# Editing a nanobody against an AlpA family phage regulatory protein

The target was an AlpA family phage regulatory protein from Burkholderiaceae.

Target sequence: MLNAKKLGLEVFLRESQLLGERFVPFTKATLWRKVRDKSFPQPVKLSAGVTAWKLSDVQEWQRAQLAAAGAQ

Starting nanobody, numbered sequentially rather than by an antibody scheme: QVQLVESGGGLVQAGGSLRLSCAASGRTSGIVGMGWFRQAPGKERDIVAAILWSGGSTYYADSVKGRFTISRDNAKNTVYLQMNSLKPEDTAVYYCNAYRWSGGGLEAGDSWGQGTQVTVSS

Here is the predicted structure of the unmutated complex.
């Protein structure tokens, strides 16, 4: 089966998508604090002035949140 | 208040399949995902599977991985659980619940529906 991930393509999320589409519950300040203290995935620099997160890293974080909610 | 209605349960022989449905209504604003839980007699309610809307992340308990699939329909407040290769130990009342972001984490609501009984005979 061929799809974008098998072809090595990665989806990237800009800060505005990450926050605005509710991938996470964070304010901008909270997002960057969590990046700084390493409790949220590190972004990558796609080019000068373009910072983004790999969707696969965000999904891994989301799965951990789902697991934690279910363990209660 | 959110109302949760589970359906699709029944009696099935081991190795069989069932598809459960869950609809959320009422206060659905702010729901970011949904999950399936189950409770066998004398046991606590345990998570089975969950899905988030943004990102599409799914979670499965180890006991159901590869056999159960959670999905959502095009309507944002309905989910399904496709249960294949059913075993007697899957016998339980199945419940759904809705997730919201709360306090920096995910929280399922504290109100539950009546659930739907799944009974798997050997």

All structures and binding changes described here were computed, with nothing measured at the bench.

## CDR2 against the target's C-terminal helix

The first design, L52G/Y59R, was predicted to weaken binding greatly. In the starting nanobody, Leu52 lay against target Gln62 and Leu66, while Tyr59 covered target Leu66 and Ala67. The variant could not be placed reliably. Glycine removed one side chain from Leu66 and arginine brought a charge near it, so either edit could have spoiled this nonpolar patch.

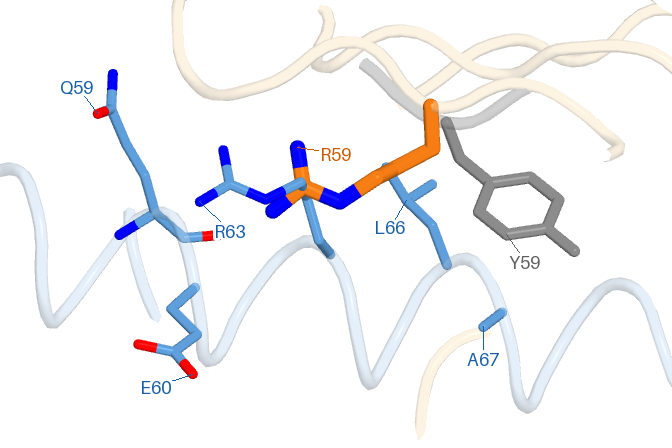
Y59R overlaid on the parent pose near target Arg63, Leu66 and Ala67, with the old side chain gray, the new one orange and target residues blue. Throughout, dashed lines are the polar contacts of just the one model drawn; the discussion ignores those that don't recur across predictions.

L52Y/Y59M, at the same positions, was predicted to strengthen binding and became the parent sequence. Tyr52 kept leucine's contacts, reached target Phe23 and Trp61, and hydrogen bonded to the Phe23 backbone. Met59 still covered target Leu66 and Ala67. In CDR3, Trp101 gained target Phe26 but lost Val24, Gln65 and its hydrogen bond to the Arg22 backbone. A hydroxyl-tipped ring bridging the target's helix and loop was a plausible source of the gain, although the edits were not tested apart.

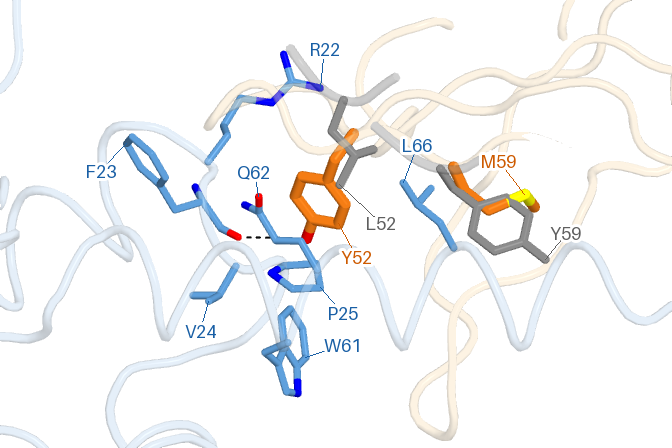
L52Y/Y59M among target Phe23, Trp61, Gln62 and Leu66.

With Y52V/L106S, predicted binding weakened sharply, and no dependable pose emerged. Valine had neither the length nor the hydroxyl to replace the Tyr52 bridge. In CDR3, Leu106 had rested on target Gln65 and Leu66, which a small polar serine would cover poorly. Both edits probably left less surface buried.

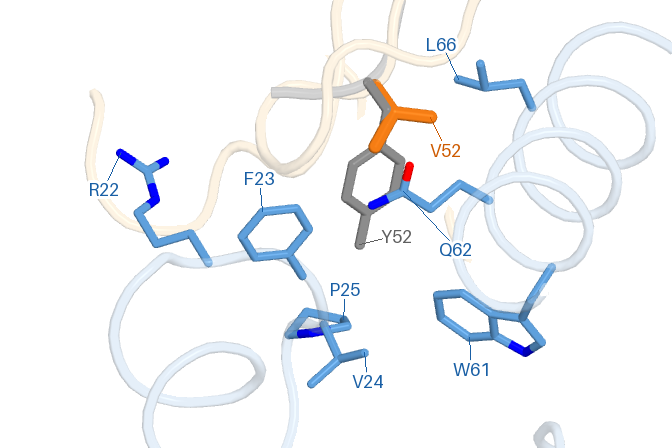
Y52V overlaid on the parent pose beside target Phe23, Trp61 and Gln62.

## Around target Leu66 and the neighbouring loop

A50T/Y99E was predicted to weaken binding severely. Nanobody Ala50 had touched target Leu66, and Tyr99 had lain across target Leu66 and Ala69. The new arrangement was uncertain, but a carboxylate would be costly to bury against those hydrocarbon side chains, and threonine may have crowded the space alanine occupied.

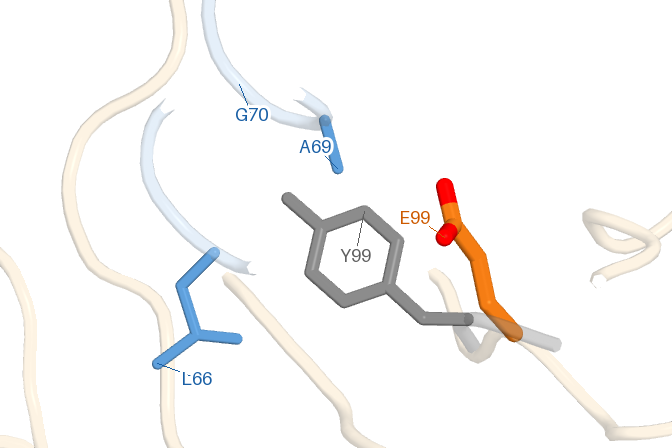
Y99E on the parent pose, facing target Leu66, Ala69 and Gly70.

The next design, S29E/Y52N, gave far weaker predicted binding and no trustworthy complex. Ser29 in CDR1 had only grazed target Arg22. Glutamate might in principle pair with that arginine, but any such benefit was outweighed, most likely because asparagine could not replace the aromatic surface of nanobody Tyr52.

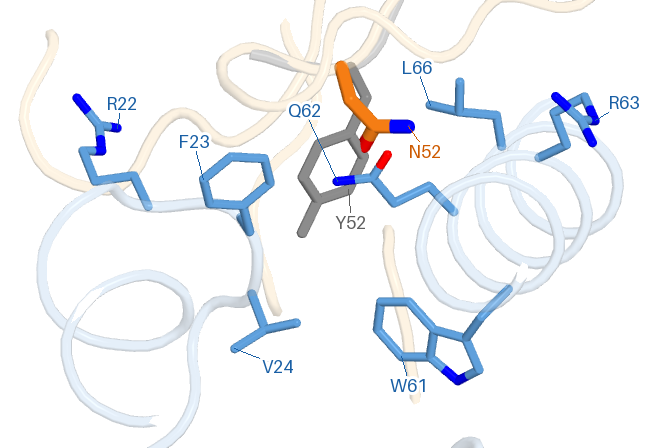
Y52N with target Phe23, Trp61, Gln62 and Leu66.

A large predicted loss of binding followed W53R/Y99L. Nanobody Trp53 had leaned on target Arg22, so arginine there would bring like charges together. Leucine kept position 99 hydrophobic, but may not have spanned target Leu66 and Ala69 as the ring had. Without a reliable pose, both explanations remained inferences.

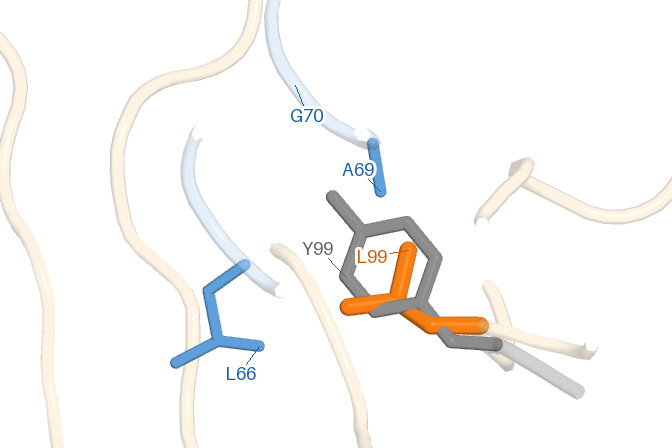
Y99L superimposed on the parent pose near target Leu66 and Ala69.

I51T/Y99D was also predicted to weaken binding greatly, leaving the docking unresolved. Nanobody Ile51 had scarcely reached target Leu66, and in this fold it usually points into the domain's own core, which threonine could loosen. Aspartate at 99, like the earlier glutamate, would present a charge to a nonpolar stretch of the target helix.

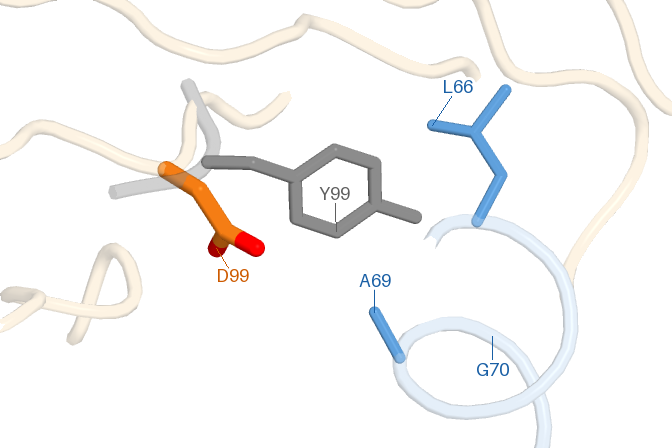
Y99D on the parent pose beside target Leu66, Ala69 and Gly70.

For A50V/G55I, modelled binding was much weaker and the pose undetermined. The backbone of nanobody Gly55 had hydrogen bonded to target Gln59. Glycine permits turn conformations that isoleucine resists, so the CDR2 tip may have been distorted, while valine at 50 added bulk beside target Leu66.

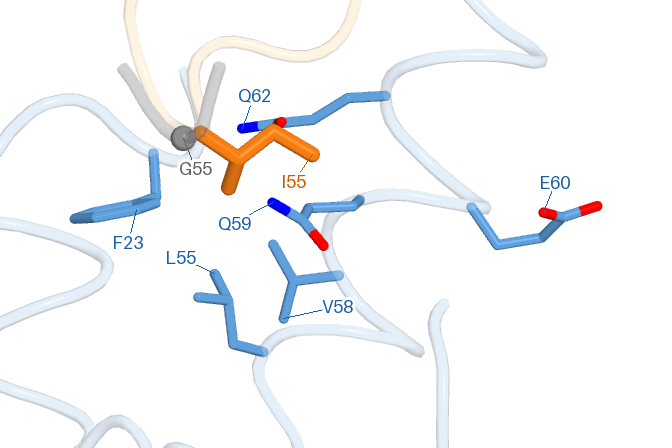
G55I overlaid on the parent pose near target Phe23, Gln59 and Gln62.

## Between the target's loop and helix

Y52L/W101F was predicted to weaken binding substantially. Nanobody Leu52 retained target Gln62 and Leu66, but lost Trp61 and Phe23, including the backbone hydrogen bond. Where Trp101 had contacted target Pro25, Phe26 and Trp61, the smaller Phe101 met only Val24 and Pro25. Neither position now bridged loop and helix, which suggested that the reach of the larger aromatics mattered.

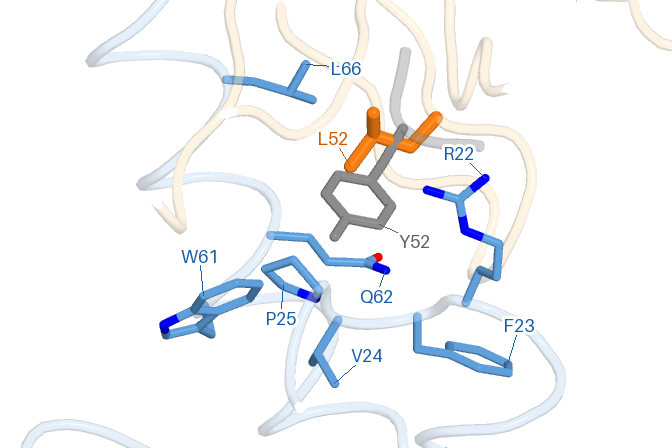
Y52L among target Phe23, Trp61, Gln62 and Leu66.

Combining Y52E/L106Y weakened predicted binding by a wide margin. Nanobody Glu52 touched only target Gln62, and nearby Ser54 lost its hold on target Glu21, Phe23 and Gln62. Tyr106 added target Pro25 and Trp61 to leucine's contacts, and framework Phe37 reached target Gly70. These additions apparently could not compensate for the loosening of CDR2.

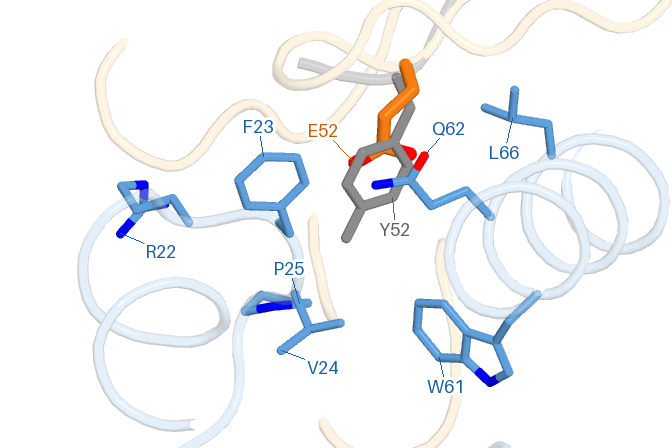
Y52E beside target Phe23, Trp61 and Gln62.

## The CDR2 tip and the CDR3 flank

S54N/L106N was predicted to weaken binding markedly and yielded no credible pose. Nanobody Ser54 had hydrogen bonded to the target's Glu21 backbone, touched Phe23 and used its own backbone to bond to Gln62. Asparagine may have fitted that site poorly, and at 106 it put a polar amide where leucine had covered target Leu66.

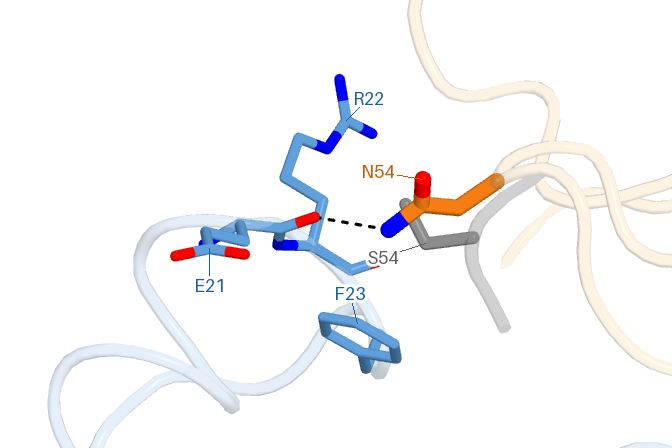
S54N next to target Glu21, Arg22 and Phe23.

With S54V/M59T, binding was predicted to strengthen, and both edits joined Tyr52 in the new parent sequence. Val54 gave up the hydrogen bond to target Glu21, but nestled against Arg22 and Phe23 and kept the backbone bond to Gln62. Thr59 stayed on target Leu66 and exchanged Ala67 for Arg63.

Farther away, nanobody Phe37 met target Gly70, while Glu107 and the Leu106 backbone engaged target Gln72. The gain could have come from nonpolar contact at the loop, closer seating at the target's C-terminus, or both, and neither edit could be credited alone.

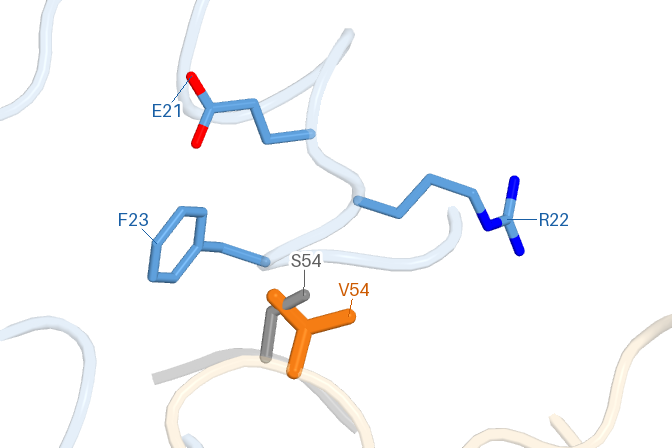
S54V next to target Glu21, Arg22 and Phe23.

Against this parent, V54L/L106F was predicted to weaken binding greatly. Nanobody Leu54 kept target Arg22 but lost Phe23 and the backbone bond to Gln62. Phe106 preserved its backbone bonds to target Gln65 and Gln72, while trading Ala69 for Pro25. Nanobody Tyr52 gained a hydrogen bond to the target's Arg22 backbone but left Trp61. The larger side chains seemed to have nudged CDR2 out of its seat.

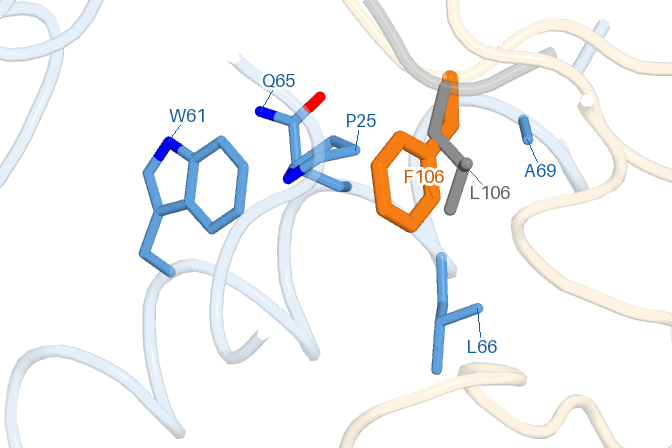
L106F among target Pro25, Gln65, Leu66 and Ala69.

## The CDR2 strands and CDR3 along the helix

I51E/T59R produced a steep drop in predicted binding, with no convincing placement. Glutamate at 51 probably put a charge into the nanobody's core. Thr59 had sat against target Arg63 and Leu66, where arginine risked both crowding and repulsion. Arginine at 59 had also fared badly earlier, though each time alongside another suspect edit.

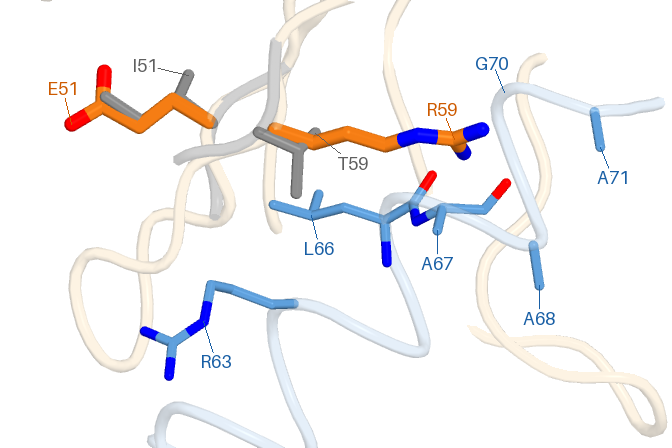
I51E/T59R overlaid on the parent pose near target Arg63, Leu66 and Ala67.

V54A/S57T left predicted binding essentially unchanged, and the parent sequence was kept. Nanobody Ala54 lost contact with target Arg22 and Phe23 but preserved the backbone bond to Gln62. Thr57 retained serine's hydrogen bond to target Gln62 and added packing against Gln62 and Arg63. Either the effects cancelled, or valine's side-chain contacts mattered less than the backbone bond.

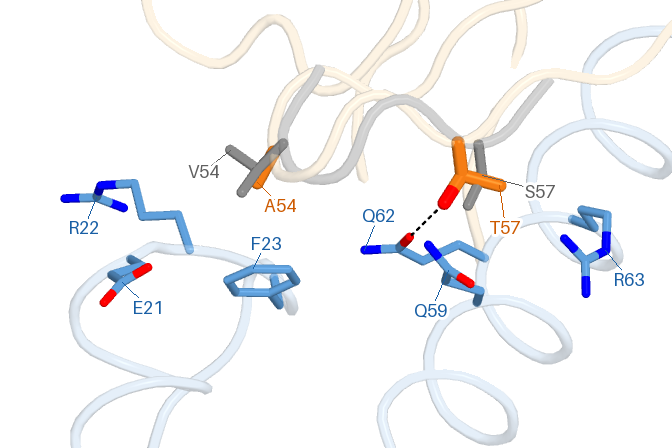
V54A/S57T with target Arg22, Phe23, Gln62 and Arg63.

Binding was predicted to weaken drastically with A50F/T58W, and the complex was poorly defined. Nanobody Ala50 had already reached target Leu66 with just a methyl group, so a phenyl ring probably had no room. Thr58 had only brushed target Arg63 and Leu66, and those contacts said little about tryptophan's effect.

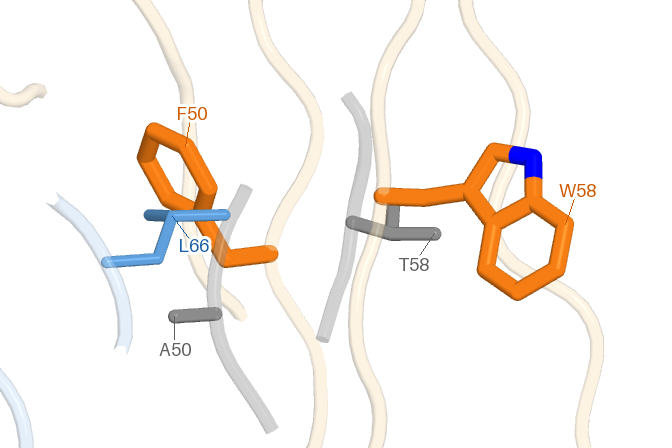
A50F/T58W beside target Leu66.

Y52R/Y99F was predicted to weaken binding heavily and gave no settled pose. Arginine had length, but its flexible, charged chain seemed a poor substitute for a ring among target Phe23, Trp61 and Leu66. Phenylalanine at 99 removed only a hydroxyl, whose importance could not be judged from this pair.

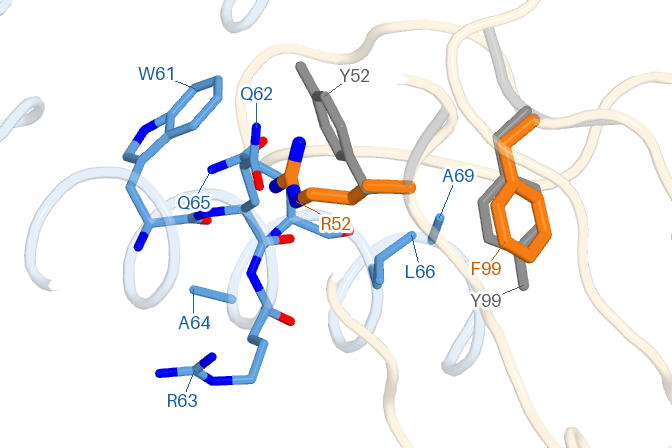
Y52R/Y99F on the parent pose along target Trp61, Gln62, Leu66 and Ala69.

For S57T/E107N, predicted binding held about level, and neither edit was carried forward. Nanobody Thr57 again kept the hydrogen bond to target Gln62 and lay against Gln62 and Arg63. Asn107 added a hydrogen bond to target Gln72, and nanobody Trp101 regained target Gln65. The extra contacts brought no evident benefit, perhaps because polar groups at the rim are served about as well by water.

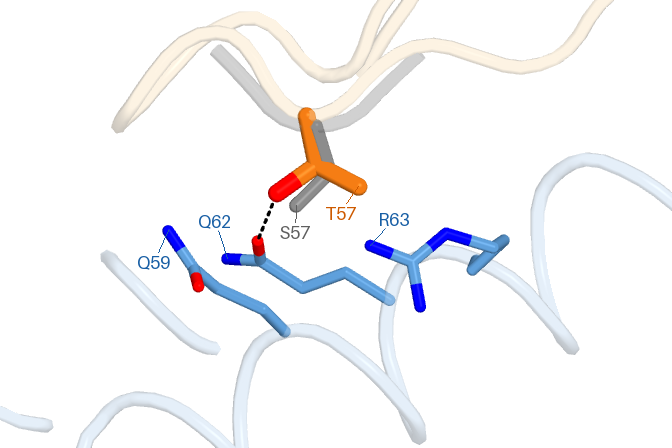
S57T facing target Gln59, Gln62 and Arg63.

I51W/S57N was predicted to weaken binding greatly, and its position on the target was uncertain. Tryptophan at 51 may have overfilled the nanobody's core beneath CDR2. Asparagine at 57 may also have missed the hydrogen bond to target Gln62 that serine and threonine both made.

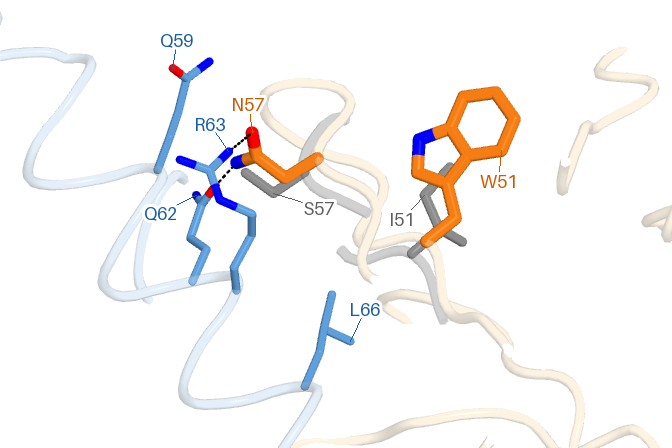
I51W/S57N with target Gln59, Gln62, Arg63 and Leu66.

## The whole interface

The best design carried L52Y/S54V/Y59T relative to the start. It was predicted to bind much more strongly than the starting nanobody, with a confidently modelled interface.

Final sequence: QVQLVESGGGLVQAGGSLRLSCAASGRTSGIVGMGWFRQAPGKERDIVAAIYWVGGSTTYADSVKGRFTISRDNAKNTVYLQMNSLKPEDTAVYYCNAYRWSGGGLEAGDSWGQGTQVTVSS

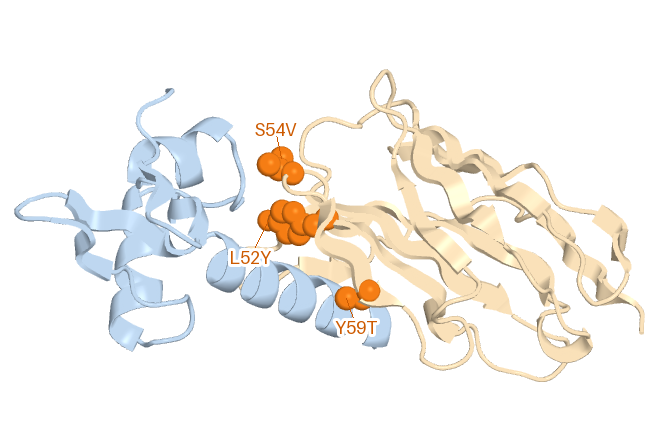
The final complex, with the target pale blue, the nanobody pale orange and the side chains changed by L52Y/S54V/Y59T as orange spheres.

The predictions favored a binder that covered the target's helix around Leu66 while reaching across to the loop from Arg22 to Phe26. Nanobody Tyr52 and Trp101 made that bridge with large aromatic side chains, the tyrosine also hydrogen bonding to the target's Phe23 backbone. Around target Leu66, the preferred set was a small Ala50, an aromatic Tyr99, an aliphatic Leu106 and an uncharged Thr59. Target Gln62 was best served by a compact residue at binder position 54 that preserved the backbone hydrogen bond, and by serine or threonine at 57.

Because edits always came in pairs, the things to avoid were inferred from patterns. The predictions disfavored smaller or charged replacements for binder Tyr52, acids at 99, arginine at 53 or 59, small polar residues at 106, added bulk at 50 or 55, and replacement of Ile51. Extra contacts at the rim did not appear to make up for disturbing CDR2's fit between the target's loop and helix.